# Design review: a nanobody against a Fe-S cluster protector protein

The starting design was a 123-residue nanobody (VHH), modelled with all three CDR loops against a mostly helical surface of the Fe-S cluster protector protein from the Terrabacteria group. All structures and binding effects described here were computed, not measured.

Target sequence: MATIVCNRCHRRRKPLAEPPAGGDLGKAIVEHVCPACWDEWREMSARLINHYGLNLGLPDHRRELRRAMKEFLGLEE

Starting design: EVQLLESGGGEVQPGGSLRLSCAASGFEFDLYRMSWYRQAPGKQREWVSIIRVFNKTNYAESVKGRFTISRDNAKNTLYLQMSSLRAEDTAVYYCARGDPFIIVARFGELLYWGQGTLVTVKP

Numbering is sequential along each chain and follows no antibody scheme. In CDR1, binder E28 and D30 formed salt bridges with target R47, while binder L31 and Y32 lay along target R47, H51 and Y52. In CDR2, binder F54 sat against target W41, M44, A68, E71 and F72, and binder R52 and K56 paired with target E71 and E76, respectively. CDR3 placed binder F101 against target L48, Y52, L54, E64 and A68, with its neighbours in the loop reaching target Y52, H61 and E64.

Each variant was compared with the parent sequence, meaning the best design up to that point.

## 1. D30I

With D30I in CDR1, predicted affinity decreased. The aspartate had formed a salt bridge with target R47, and the isoleucine variant could not be placed on the target with confidence. A hydrocarbon side chain offers arginine no countercharge, so the missing ion pair was a plausible cause. D30 was kept.

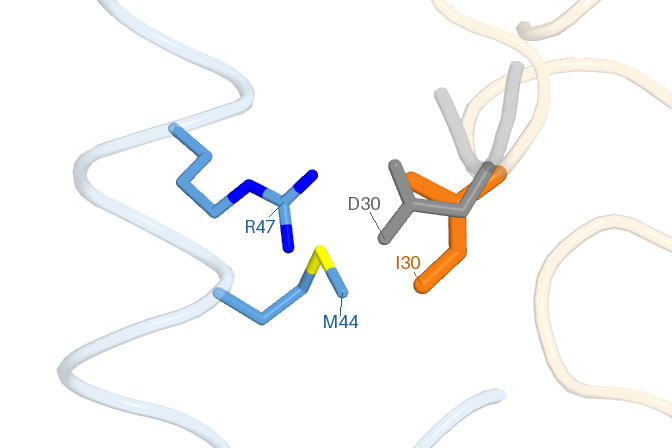
D30I beside target M44 and R47, with the old side chain in gray, the new one in orange and target residues in blue. Only one of the repeated predictions is pictured each time, with dashes for its possible hydrogen bonds; only those that persist from model to model count as bonds in the text.

## 2. I103F

The CDR3 edit I103F left predicted affinity about the same. Isoleucine had rested against target H61 and E64, with a backbone hydrogen bond to E64; phenylalanine kept only the E64 packing. Binder I102 also lost its backbone bond to target E64. Meanwhile, target R67 gained a hydrogen bond with the backbone of binder P100 but came close to the like charge of binder R52. These changes may have roughly cancelled, and the parent sequence stood.

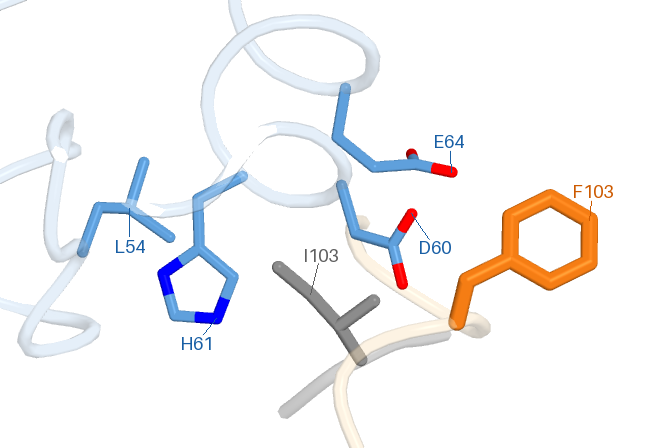
I103F with target L54, D60, H61 and E64.

## 3. I103V

At the same position, I103V underperformed in silico. Valine is one carbon shorter than isoleucine and might have reached target H61 and E64 less well. No reliable pose emerged to support that idea, however, and phenylalanine had given up the H61 contact without a penalty. The edit was dropped, its cost unexplained.

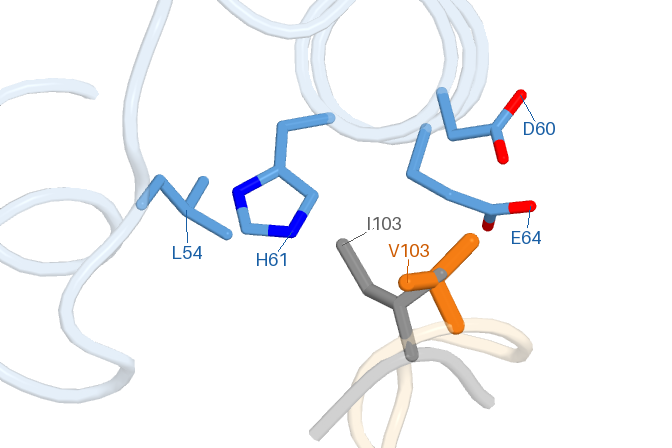
I103V near target L54, D60, H61 and E64.

## 4. F54Y

The modelled interaction got weaker with F54Y in CDR2. Phenylalanine had occupied a largely nonpolar patch made of target W41, M44, A68, E71 and F72. Tyrosine adds a hydroxyl to the ring, which needs room and is costly to bury without a hydrogen-bond partner. Either could have mattered, though the variant's placement was too uncertain to tell. The binder kept F54.

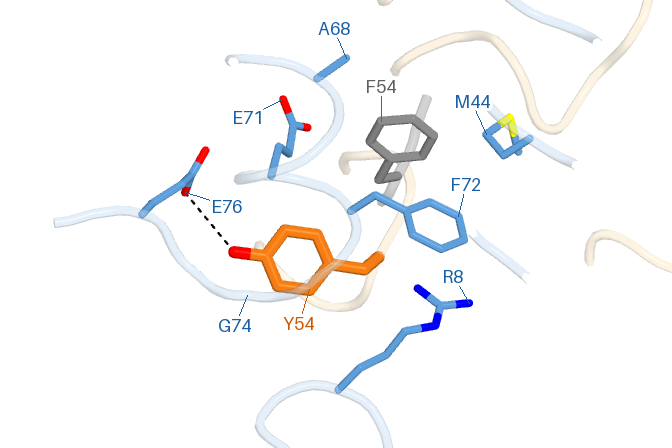
F54Y among target residues including M44, A68, E71 and F72.

## 5. F54L

F54L decreased predicted affinity and was set aside. Leucine preserved the hydrophobic character of the position, yet the variant had no dependable bound arrangement. Its smaller, branched side chain probably could not cover the patch around target W41 and F72 as the flat ring had, suggesting that shape counted along with hydrophobicity.

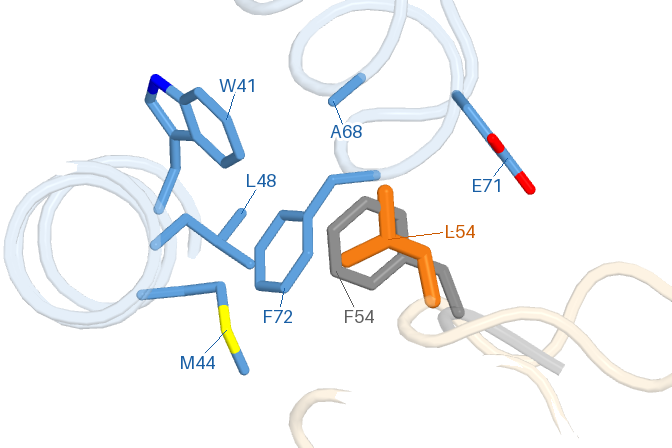
F54L with target W41, M44, L48, A68, E71 and F72.

## 6. I103S

In silico, I103S performed about as well as the parent sequence, which was retained. Serine exchanged isoleucine's contacts with target H61 and E64 for a hydrogen bond to E64. Binder V104 shifted its packing from target Y52 to E64, and binder I102 lost its backbone bond to that glutamate.

A hydroxyl suits a carboxylate, so the new bond may have made up for the lost packing. With bulky phenylalanine and small, polar serine both tolerated, neither size nor hydrophobicity alone accounted for the valine result.

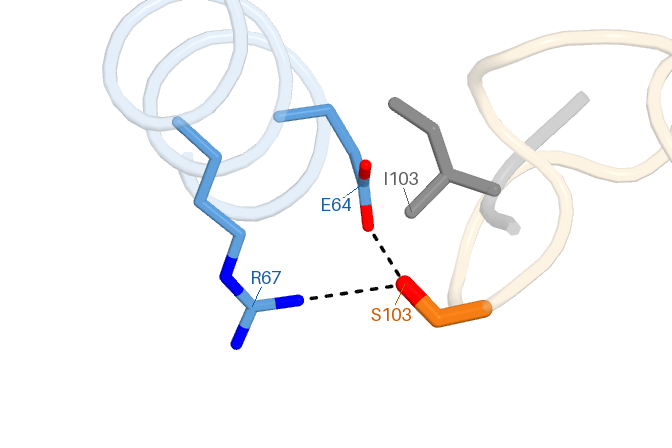
I103S with target E64 and R67, the old binder superimposed on the new pose.

## 7. L31R

Predicted affinity decreased sharply with L31R in CDR1. Leucine had lain against target R47 and H51 while its backbone hydrogen-bonded to target Y52. The variant gave no trustworthy pose, but the edit put a long, positive side chain at a position facing the target's own arginine. Repulsion and lost nonpolar packing were both likely contributors. L31 stayed.

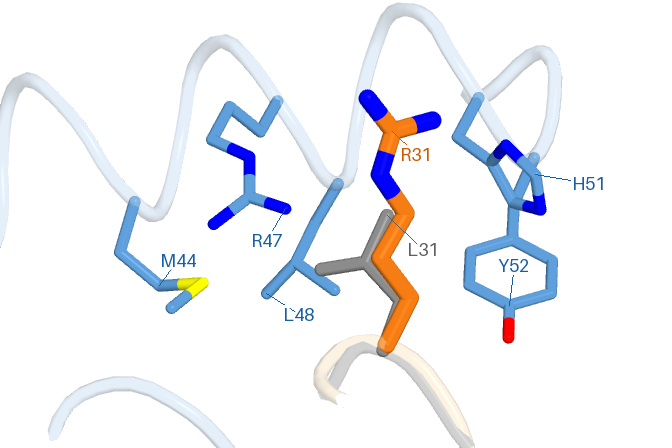
L31R laid onto the earlier design's pose, with target M44, R47, L48, H51 and Y52.

## 8. Y32D

Y32D, at the next CDR1 position, underperformed by a wide margin in silico and was discarded. Tyrosine had hydrogen-bonded to target H51 and packed against both H51 and Y52. Aspartate is short, charged and expensive to strip of water, so it probably could not replace a ring lying among other rings. Where this variant sat on the target remained uncertain.

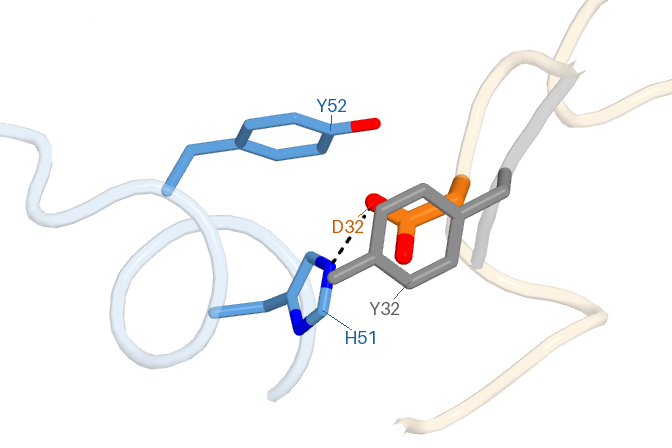
Y32D beside target H51 and Y52.

## 9. F54K

F54K made the modelled interaction much weaker. The phenylalanine's contacts around target M44, A68 and F72 gave way to a complex that could not be modelled confidently. Although target E71 offered an opposite charge nearby, any attraction was apparently too little to pay for removing the ring and bringing a charged amine to a mostly nonpolar patch. The parent sequence was unchanged.

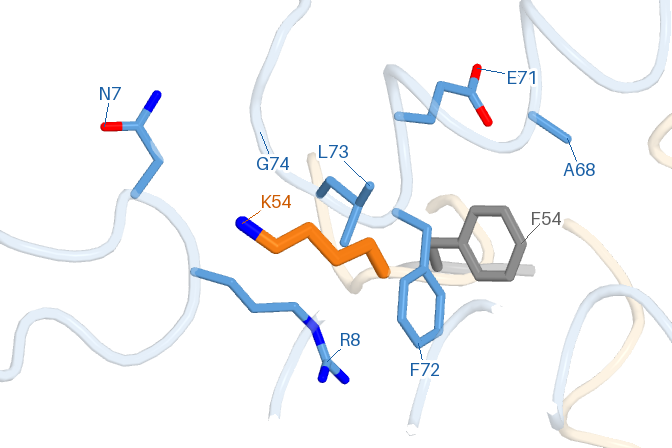
F54K with nearby target residues including A68, E71, F72 and L73.

## 10. P100Y

Predicted affinity increased with P100Y in CDR3. Proline had touched only target Y52. Tyrosine kept that packing, added a backbone hydrogen bond to the same residue, extended to target A68 and hydrogen-bonded to target E71. Elsewhere, binder I103 gained contact with target D60, while binder Y32 lost its packing against target Y52 and binder I102 its backbone bond to target E64.

Tyrosine seemed to suit this site because its ring could cover nonpolar surface while its hydroxyl reached a carboxylate. Replacing proline also freed a backbone NH and may have let the loop settle differently. The variant became the parent sequence.

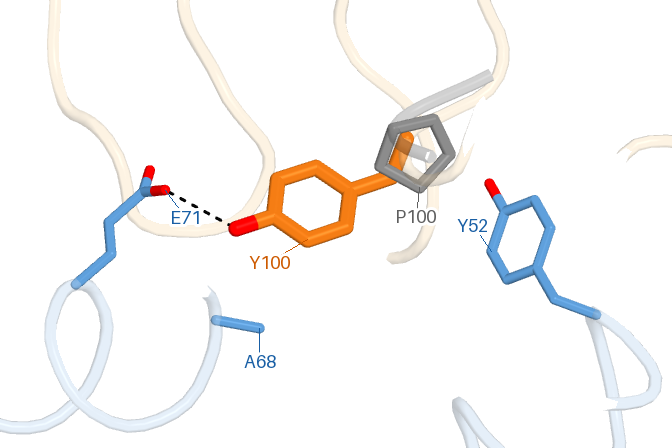
P100Y with target Y52, A68 and E71.

## 11. A105R

Added to P100Y, the CDR3 edit A105R outperformed the parent sequence in silico and was carried forward. Neither alanine nor arginine made a persistent contact with the target, so the contacts did not explain the gain. An effect on loop conformation or a longer-range attraction to acidic target residues was possible but unconfirmed.

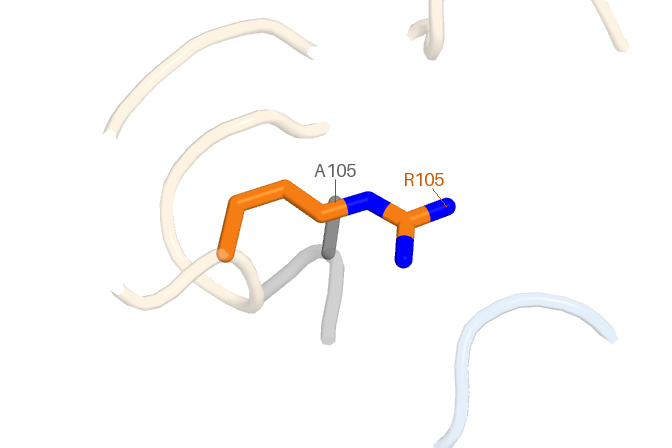
A105R, with no target residue close enough to be drawn.

## 12. R33N

The modelled interaction got stronger with R33N in CDR1. This position had no stable contact with the target before or after the edit, leaving the cause open. Removing a long, charged side chain may have helped the neighbouring loops adopt their bound shape. R33N joined P100Y+A105R in the parent sequence.

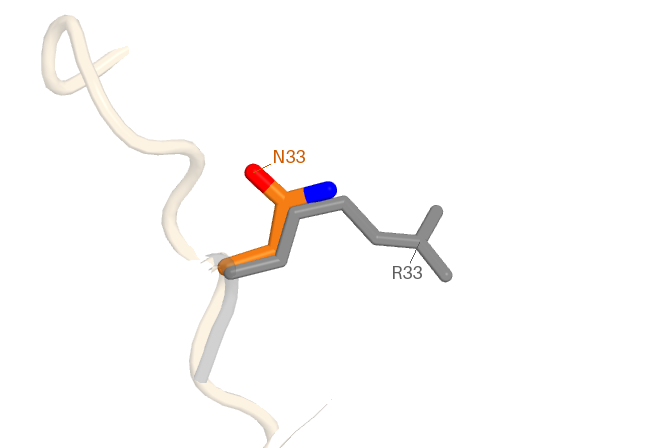
R33N, with no target residue near enough to appear.

## 13. Y32W

Y32W decreased predicted affinity relative to the updated parent sequence. Tryptophan reproduced tyrosine's hydrogen bond and packing with target H51, but binder E28 lost its own hydrogen bond to that histidine. The larger ring may have disturbed the local fit of CDR1, although the lost bond was not established as the cause. Tyrosine was retained, having fared better than both aspartate and tryptophan.

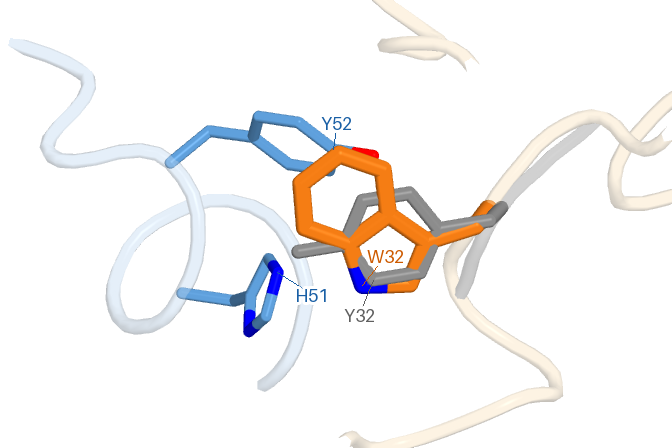
Y32W next to target H51 and Y52.

## 14. V104L

The CDR3 edit V104L made no appreciable difference to the modelled interaction. Valine had only grazed target Y52, L54 and H61. The longer leucine packed against target L54 and H61, but binder I103 lost its H61 contact. One residue appeared to take over surface from its neighbour for little net benefit, and the edit was not adopted.

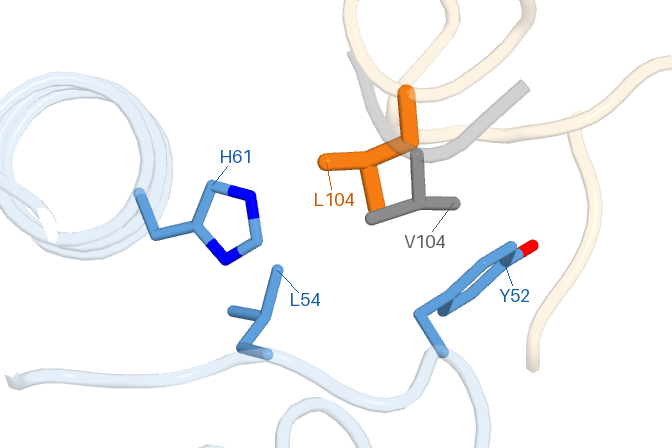
V104L with target Y52, L54 and H61.

## 15. E28N

Predicted affinity held roughly steady with E28N in CDR1. Glutamate had made a salt bridge with target R47 and a hydrogen bond to target H51, whereas asparagine merely brushed H51. Polar contacts often yield little net energy when water can substitute for them, which may have been the case here. The parent sequence kept E28.

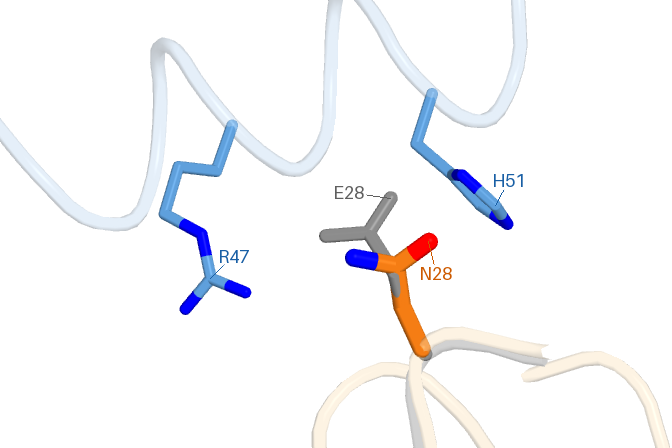
E28N beside target R47 and H51.

## 16. E28T

E28T came out about level with the parent sequence in silico and was not carried forward. Threonine made only glancing contact with target R47 and H51 in place of the salt bridge and hydrogen bond. Together with E28N, this suggested that the charge at binder position 28 was dispensable, perhaps because binder D30 also paired with target R47. It further cast doubt on the lost E28 hydrogen bond as the reason for the Y32W result.

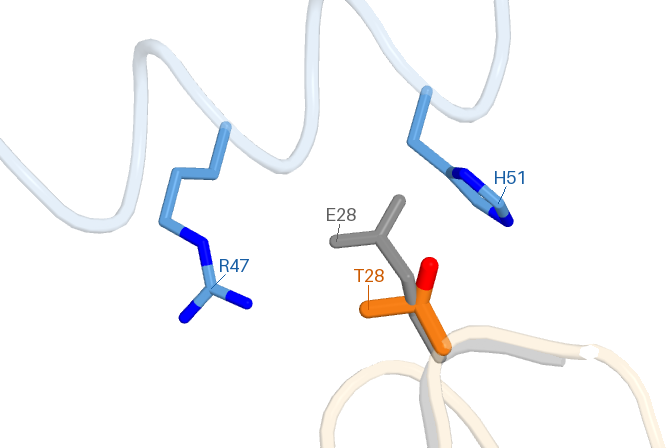
E28T beside target R47 and H51.

## 17. F54Y

Made this time on the R33N+P100Y+A105R background, F54Y caused a large decrease in predicted affinity. Tyrosine still lay against target M44, A68, E71 and F72, but the contact with target W41 was gone. The hydroxyl may have kept the ring from seating fully in the nonpolar patch, a reading consistent with the earlier F54Y result and with the poor showing of leucine and lysine. Phenylalanine was retained.

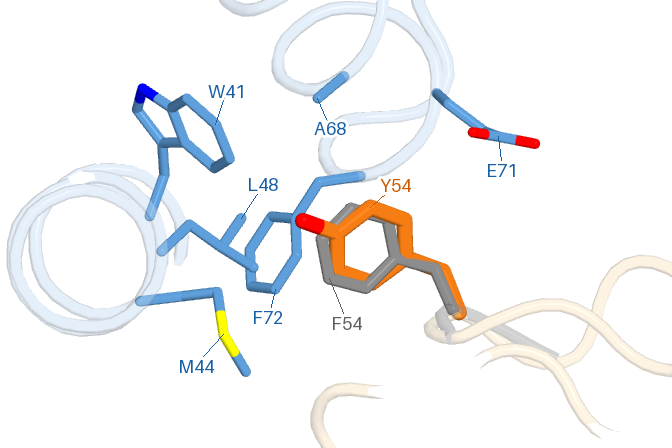
F54Y with target W41, M44, L48, A68, E71 and F72.

## The resulting design and what the target wants

The best design was R33N+P100Y+A105R, which far outperformed the starting design in silico and had a confidently predicted interface.

Final sequence: EVQLLESGGGEVQPGGSLRLSCAASGFEFDLYNMSWYRQAPGKQREWVSIIRVFNKTNYAESVKGRFTISRDNAKNTLYLQMSSLRAEDTAVYYCARGDYFIIVRRFGELLYWGQGTLVTVKP

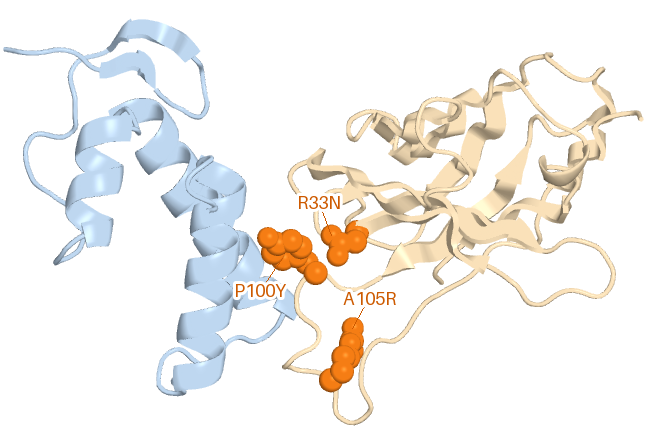
The whole final complex, with the target in pale blue, the binder in pale orange and the side chains of R33N, P100Y and A105R as orange spheres.

The predictions favored well-fitted aromatic and nonpolar side chains on the target's helices. Phenylalanine at binder position 54, against target W41, M44, A68, E71 and F72, beat every replacement tried. Tyrosine was preferred to proline at binder position 100, where it spanned target Y52, A68 and E71. Beside it in the final model, binder F101 covered target L48, Y52, L54, E64, L65 and A68, and binder D99 met target Y52. Neither was edited, nor were the salt-bridging binder residues R52 and K56, so their value was suggested only by their contacts.

In CDR1, the predictions favored aspartate at position 30 facing target R47, leucine at 31 along target R47 and H51, and tyrosine at 32 against target H51. They also favored binder N33 and R105, although neither held a steady contact with the target. There was more latitude at binder position 28, which accepted asparagine or threonine, at 104, which accepted leucine, and at 103, which accepted phenylalanine or serine but not valine.

The edits to avoid most, by these predictions, were those that put a charge in place of a packed side chain, as L31R, Y32D and F54K did. Even conservative exchanges lowered predicted affinity at binder positions 32 and 54, where the models preferred tyrosine and phenylalanine, respectively.